# Side-chain replacements in a minibinder against a DUF2288 protein

The target is a DUF2288 domain-containing protein from Cyanophyceae.

Target sequence: MSNVRADLAEMVDVALWEWLSPHAARARVILVGANLDLVDVGVALTEDNTQLVQSWIEDGWLRHPTAEELTAWNANKEKEFTSLVVPPFVLVKIDPSSV

Starting binder sequence: SVQDILDLIEDTFDELRDQLDQGNISQATYDEHTNRLRKIRDYVRKNPDGDLWAYFADIYSLAKSLSPGAPADFVKNLRQKIKKFAIEVFLPLN

Structure prediction before any mutation:
């Protein structure tokens, strides 16, 4: 508990869209913008920092995949994403300038 | 469930044995990692109501430590199996 950040950082790794797609259908996949660190978001979620998470949502740095993204990724399920599981969500890193 | 963790552990033992039998890892690498894996298994069995996420993290850390002592493709496939397991177990579909 006292080193939540280090514990979360250890768990960052690649996931395939094939594994993520059922969870995206249930809004459990959260896209993290390029300027945010997956681990920072993981810490905020673990610590229930509602205000910080809400500000990131309002600024567009946390969001769900769009219908266009889902269509493209379902056509290429081997697409790799840097990810971090923070139950019940999985955080996925994306470049905000690309899909 | 704790049984999902125990199943993953047994699978990992089997894969390490296969790599040893194929000559892809040394006896020393095999012994080191199976000793660590056995300690994890014993602890999980003694603490079935424990923190499943912590157990998963220990197994994942073990898999990452196989590099460079094991073939890169084997380590990659094992890490992918364990990551897929985490997604399936800790992100319920129902």
């Amino acid at each position: 508990m006292s080193n939540v950040r280090a514990d979360l950082a250890e768990m960052v790794d690649v996931a395939l869209w094939e594994w993520l797609s059922p969870h995206a259908a249930r809004a459990r996949v959260i896209l993290v913008g390029a300027n945010l660190d997956l681990v920072d978001v993981g810490v905020a979620l673990t610590e229930d920092n509602t205000q910080l998470v809400q500000s990131w949502i309002e600024d567009g740095w946390l969001r769900h995949p769009t219908a266009e993204e889902l269509t493209a990724w379902n056509a290429n399920k081997e697409k790799e994403f840097t990810s971090l599981v923070v139950p019940p969500f999985v955080l996925v890193k994306i470049d905000p300038s690309s899909v | 469930s704790v049984q999902d963790i125990l199943d993953l552990i047994e699978d990992t033992f089997d894969e390490l044995r296969d790599q040893l039998d194929q000559g892809n890892i040394s006896q020393a690498t095999y012994d080191e990692h199976t000793n660590r894996l056995r300690k994890i298994r014993d602890y999980v069995r003694k603490n079935p109501d424990g923190d499943l996420w912590a157990y998963f993290a220990d197994i994942y850390s073990l898999a990452k430590s196989l590099s460079p002592g094991a073939p890169a493709d084997f380590v990659k496939n094992l890490r992918q199996k364990i990551k897929k397991f985490a997604i399936e177990v800790f992100l319920p579909l129902n």

All complexes described here are modeled, and the binding outcomes drawn from them are predictions, not measurements.

## A54K

Binder A54, in helix 3, makes no lasting contact with the target. With lysine in its place, predicted affinity is essentially unchanged. K54 forms a salt bridge with target D7, which may only just repay the cost of displacing water. The starting design remains the reference.

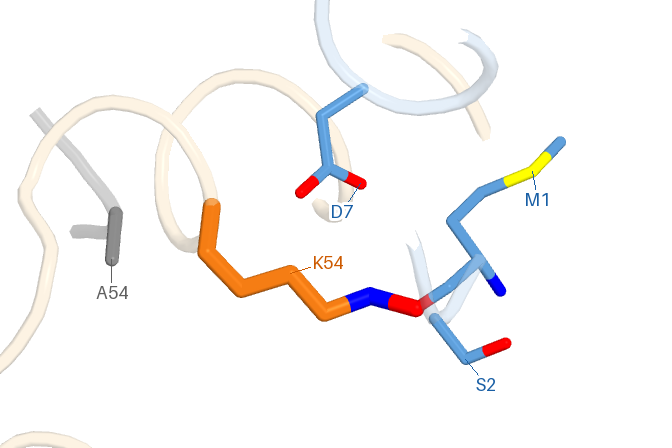
A54K near target M1, S2 and D7, with the old side chain gray, the new one orange and target residues blue. Only one of the repeated predictions is pictured each time, with dashes for its possible hydrogen bonds; a bond that most other predictions lack is treated as absent in the text.

## Y60Q and Q80M

Binder Y60 lies against target M11 and D13 and hydrogen-bonds to D13, while binder Q80, in helix 4, rests on target W19. The predicted effect is strongly positive, and this design becomes the reference.

Q60 keeps the hydrogen bond, and M80 reaches target L16 as well as W19. Binder W53 also settles against target D7 and L8. Methionine plausibly suits the nonpolar patch better than an amide does, though neither replacement can be credited alone.

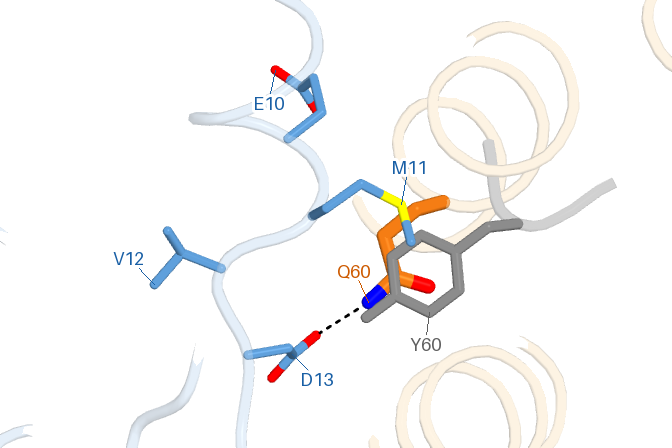
Y60Q beside target E10, M11, V12 and D13.

## A54N and P92N

Binder A54 grazes target D7, and P92, in the binder's terminal loop, has no regular partner. Predicted affinity falls sharply. N54 makes no stable contact, N92 only brushes target H23 and R26, and helix 3 loses packing against target D7 and E10. Asparagine may weaken the helix, or removing proline may loosen the loop.

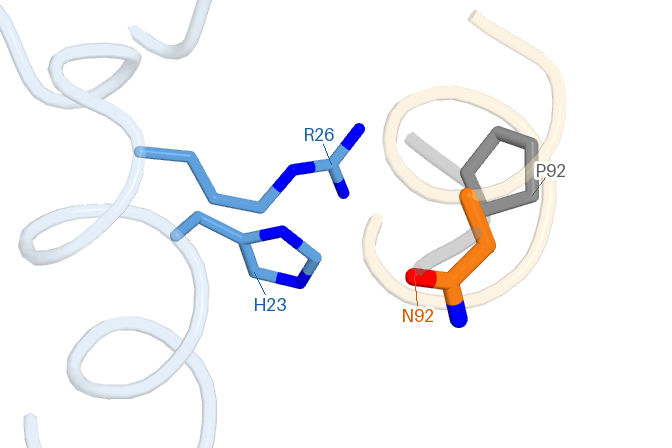
P92N with target H23 and R26.

## A57Y and R79N

Binder A57 sits against target D7 and M11, and binder R79 forms a salt bridge with target D13. This design is predicted to bind much worse than the reference.

Y57 adds hydrogen bonds to target D7 and E10, but N79 scarcely reaches D13, and binder Q60 loses its bond to that aspartate. The missing arginine or crowding by tyrosine could be responsible, even though binder K64 now pairs with D13.

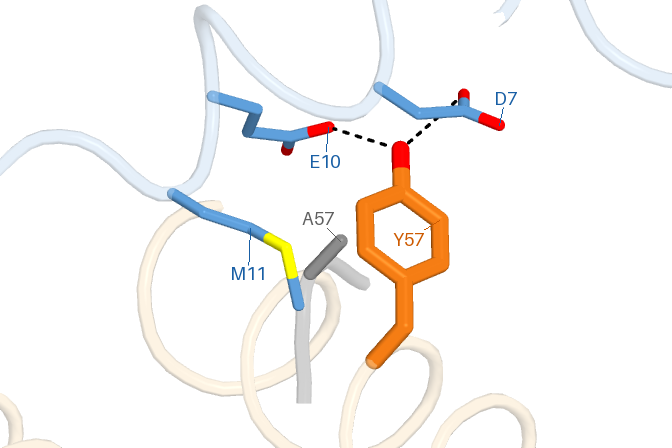
A57Y among target D7, E10 and M11.

## Q60K and K64R

Binder Q60 hydrogen-bonds to target D13, and binder K64 to the backbone of target E10 and V12. The predicted effect is strongly negative. The binder cannot be placed reliably, so its contacts offer no explanation. Repulsion between positive side chains one helical turn apart is a possibility.

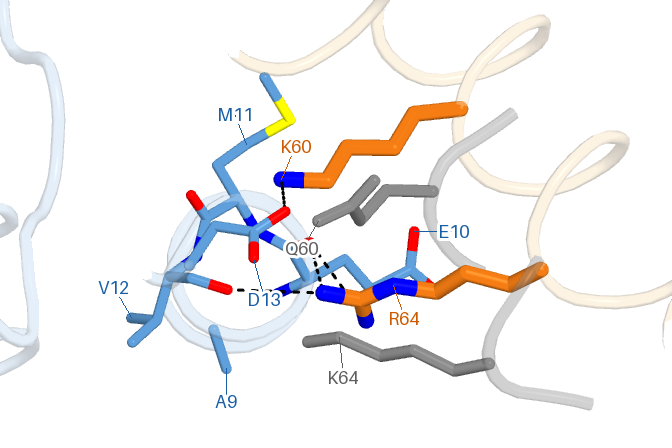
Q60K and K64R along the target stretch from A9 to D13.

## K83E and K84V

In helix 4, binder K83 touches target D13, A15 and W19, and hydrogen-bonds to target S83 and the M11 backbone. Its neighbor K84 leans on W19. Replacing both lowers predicted affinity steeply. The modeled arrangement is too uncertain to assign contacts, but a glutamate near target D13 could be repelled.

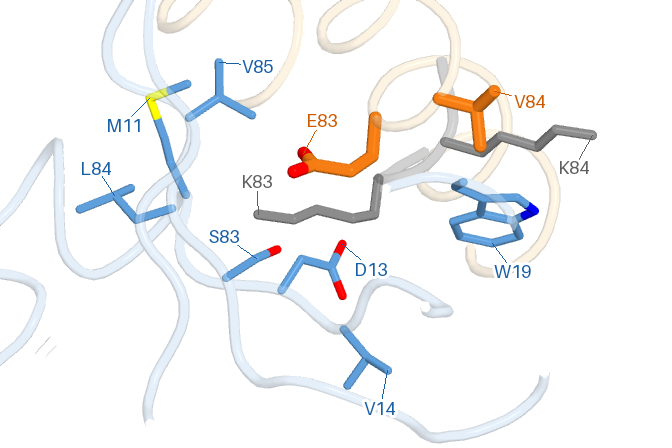
K83E and K84V with target M11, D13, W19 and S83.

## K83R and L91V

Binder K83 spans target M11, D13, W19 and S83. In the terminal loop, binder L91 nestles among target H23, V85, P88, F89 and V90. The design is predicted to bind far worse.

R83 forms a salt bridge with target D13 and bonds to the target V14 backbone, but leaves W19 and S83. V91 gains target R28 while losing V85 and P88. Poorer packing at both sites may outweigh the new charge pair.

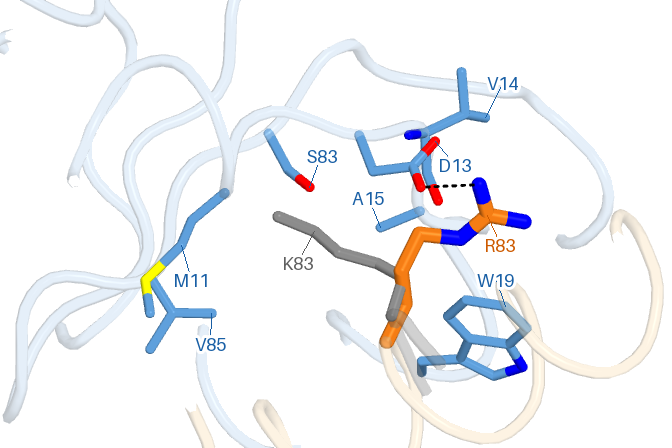
K83R near target D13, V14, W19 and S83.

## M80I

Binder M80 lies across target L16 and W19. This single replacement has a large negative predicted effect. I80 retains W19 but no longer touches L16. Both side chains are hydrophobic, so the likely difference is shape: unbranched methionine reaches farther than isoleucine.

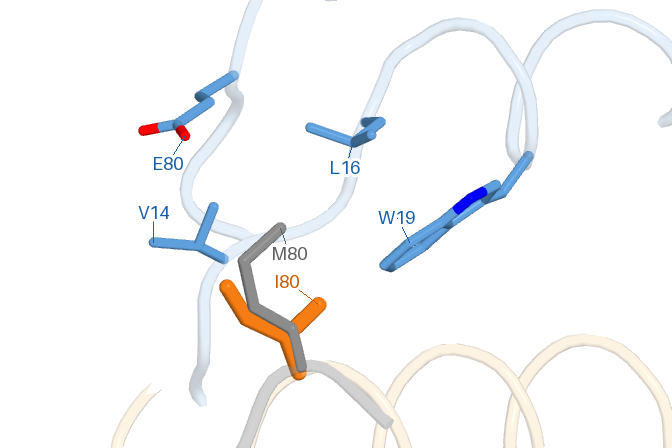
M80I with target V14, L16 and W19.

## R79N and L93Q

Binder R79 pairs with target D13. Binder L93 covers target P22, H23 and R26, and its backbone hydrogen-bonds to R26. Predicted affinity falls far below that of the reference.

N79 and Q93 keep only glancing contact with D13 and R26, respectively. The cost probably comes from losing the arginine's salt bridge, the leucine's nonpolar contact, or both.

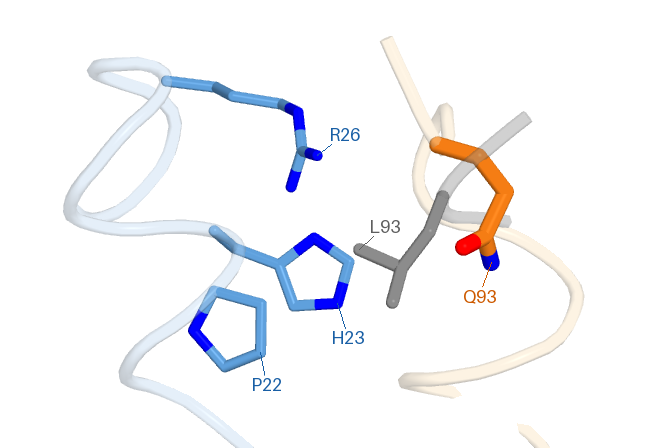
L93Q beside target P22, H23 and R26.

## F90L and L91F

At the end of helix 4, binder F90 rests on target P87, while binder L91 occupies the site lined by target H23, V85 and P88 to V90. The pair is predicted to bind much worse. No dependable binding geometry emerges, so crowding by the larger ring at position 91 is only a conjecture.

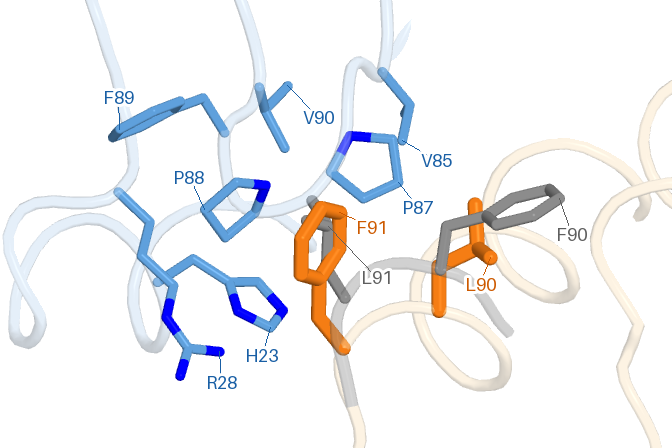
F90L and L91F with target H23, V85 and P87 to V90.

## Q60Y and R79H

Binder Q60 and R79 both engage target D13, through a hydrogen bond and a salt bridge, respectively. The predicted effect is large and negative. The binder's placement is uncertain, leaving the new contacts unknown. Histidine, shorter and mostly uncharged, is probably a poor substitute for arginine, and the return to tyrosine may also contribute.

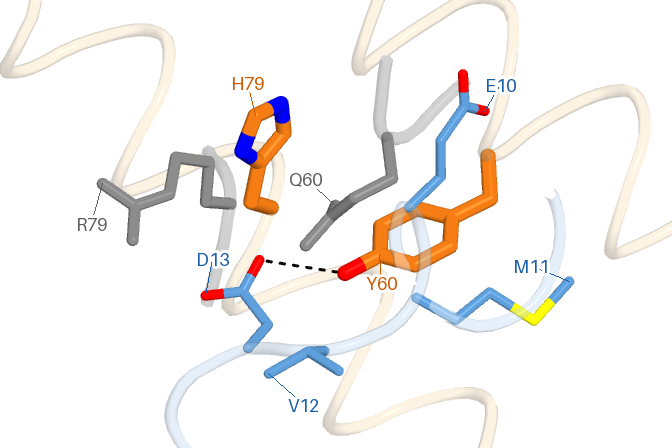
Q60Y and R79H near target E10 to D13.

## L91V

Binder L91, which contacts target H23, V85 and P88 to V90, is now replaced alone. Predicted affinity falls. V91 gains target R28 but loses P88 and V90, suggesting that valine is too short to fill the site. The drop is milder than with K83R included, which implies that the arginine carries its own cost.

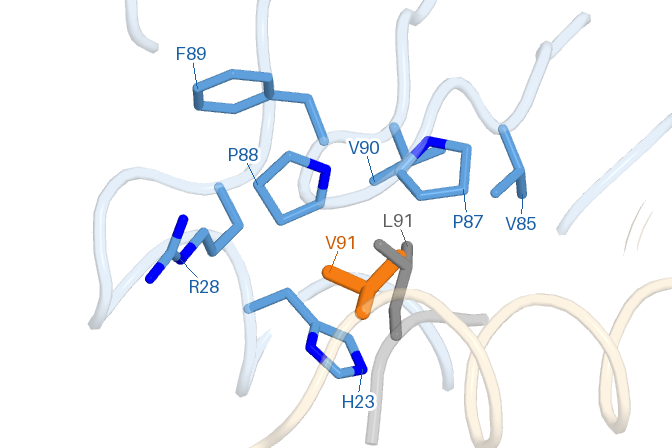
L91V among target H23, R28, V85, P88 and V90.

## F90L

Binder F90, which touches target P87, becomes leucine while binder L91 is retained. Predicted affinity rises markedly, making this design the reference.

L90 lies against target V85, and binder W53 picks up P87. The smaller side chain may let the two surfaces fit more closely. This result also points to L91F as the likely liability in the earlier pairing.

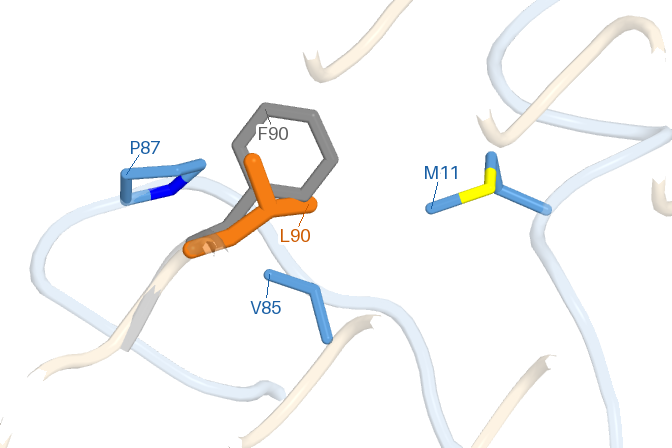
F90L with target M11, V85 and P87.

## K83E and L91F

Binder K83 still bonds to target M11 and S83 beside D13, and binder L91 contacts target V85 and P87 to V90. The design is predicted to bind far worse than the updated reference.

E83 keeps a hydrogen bond to S83 but brings a negative charge against D13. F91 gains target H23 and R28 and loses P87, while binder W53 leaves target D7, L8 and M11. Charge repulsion and a shift forced by the ring are both plausible causes.

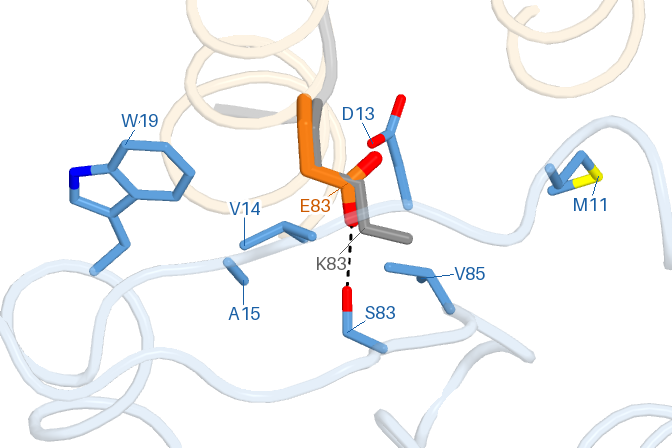
K83E beside target M11, D13, W19 and S83.

## A54K and K83T

Binder A54 has no persistent partner, whereas binder K83 hydrogen-bonds to target M11 and S83 and touches D13, A15 and W19. The predicted effect is positive, and both replacements enter the reference.

K54 rests against target D7, and T83 touches only W19, so the hydrogen bonds of K83 appear dispensable here. The contacts do not readily explain the gain. A54K alone is neutral in the starting design, but that background differs, so the credit remains unassigned.

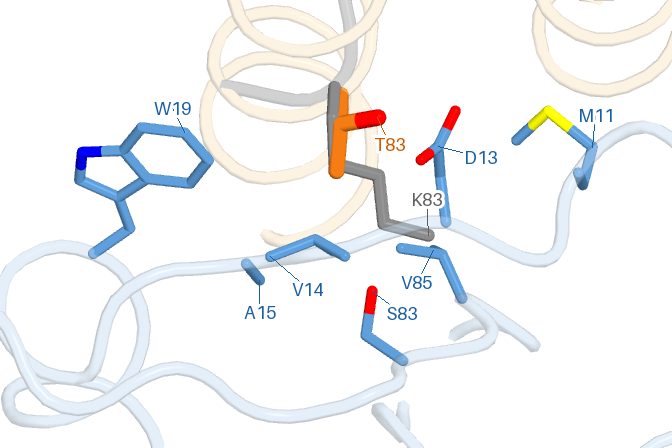
K83T with target M11, D13, W19 and S83.

## K84I and L93Y

Binder K84 lies on target W19, and binder L93 against target P22, H23 and R26. This design is predicted to bind worse and is not carried forward.

I84 still touches W19. Y93 keeps the backbone hydrogen bond to R26 but loses leucine's packing, and binder M80 slips off target L16. Tyrosine may fit this patch poorly, although its effect cannot be separated from that of isoleucine.

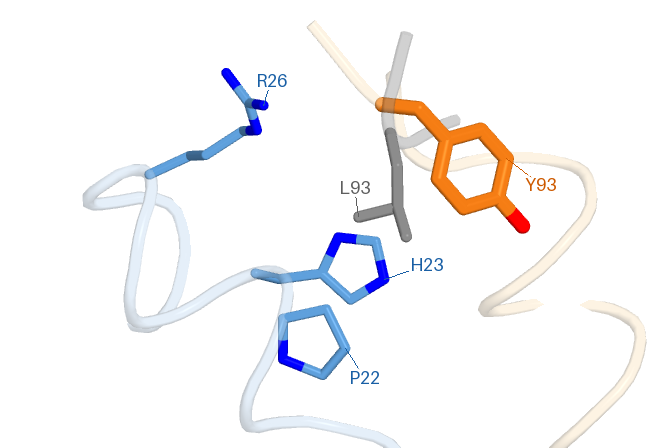
L93Y near target P22, H23 and R26.

## The resulting design

The best design overall carries A54K, Y60Q, Q80M, K83T and F90L, and is predicted to bind far better than the start, with a confidently modeled interface.

Final binder sequence: SVQDILDLIEDTFDELRDQLDQGNISQATYDEHTNRLRKIRDYVRKNPDGDLWKYFADIQSLAKSLSPGAPADFVKNLRMKITKFAIEVLLPLN

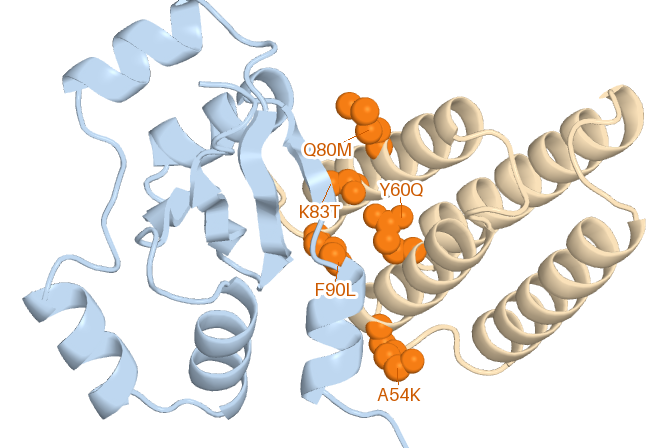
The whole final complex, with the target pale blue, the binder pale orange and side chains that differ from the start as orange spheres.

## What the target asks of a binder

The predictions favor nonpolar side chains of well-matched shape. Single replacements support methionine at binder position 80, spanning target L16 and W19, and leucines at 90 and 91, against the target surface from V85 to V90. The favored models also cover target M11 with binder W53, F56 and A57, and target P22, H23 and R26 with binder L93.

Around target E10 and D13, they favor hydrogen-bond donors and well-placed positive charge: binder Q60, K64 and R79. Threonine at binder position 83, beside target W19, is favored together with lysine at 54. These preferences rest on paired replacements and are less certain.

The clearest choices to avoid in the binder are isoleucine at 80, phenylalanine at 90 and valine at 91. Paired designs also count against glutamate or arginine at 83, shorter side chains at 79, phenylalanine at 91, and glutamine or tyrosine at 93. An added salt bridge or hydrogen bond does not by itself ensure higher predicted affinity.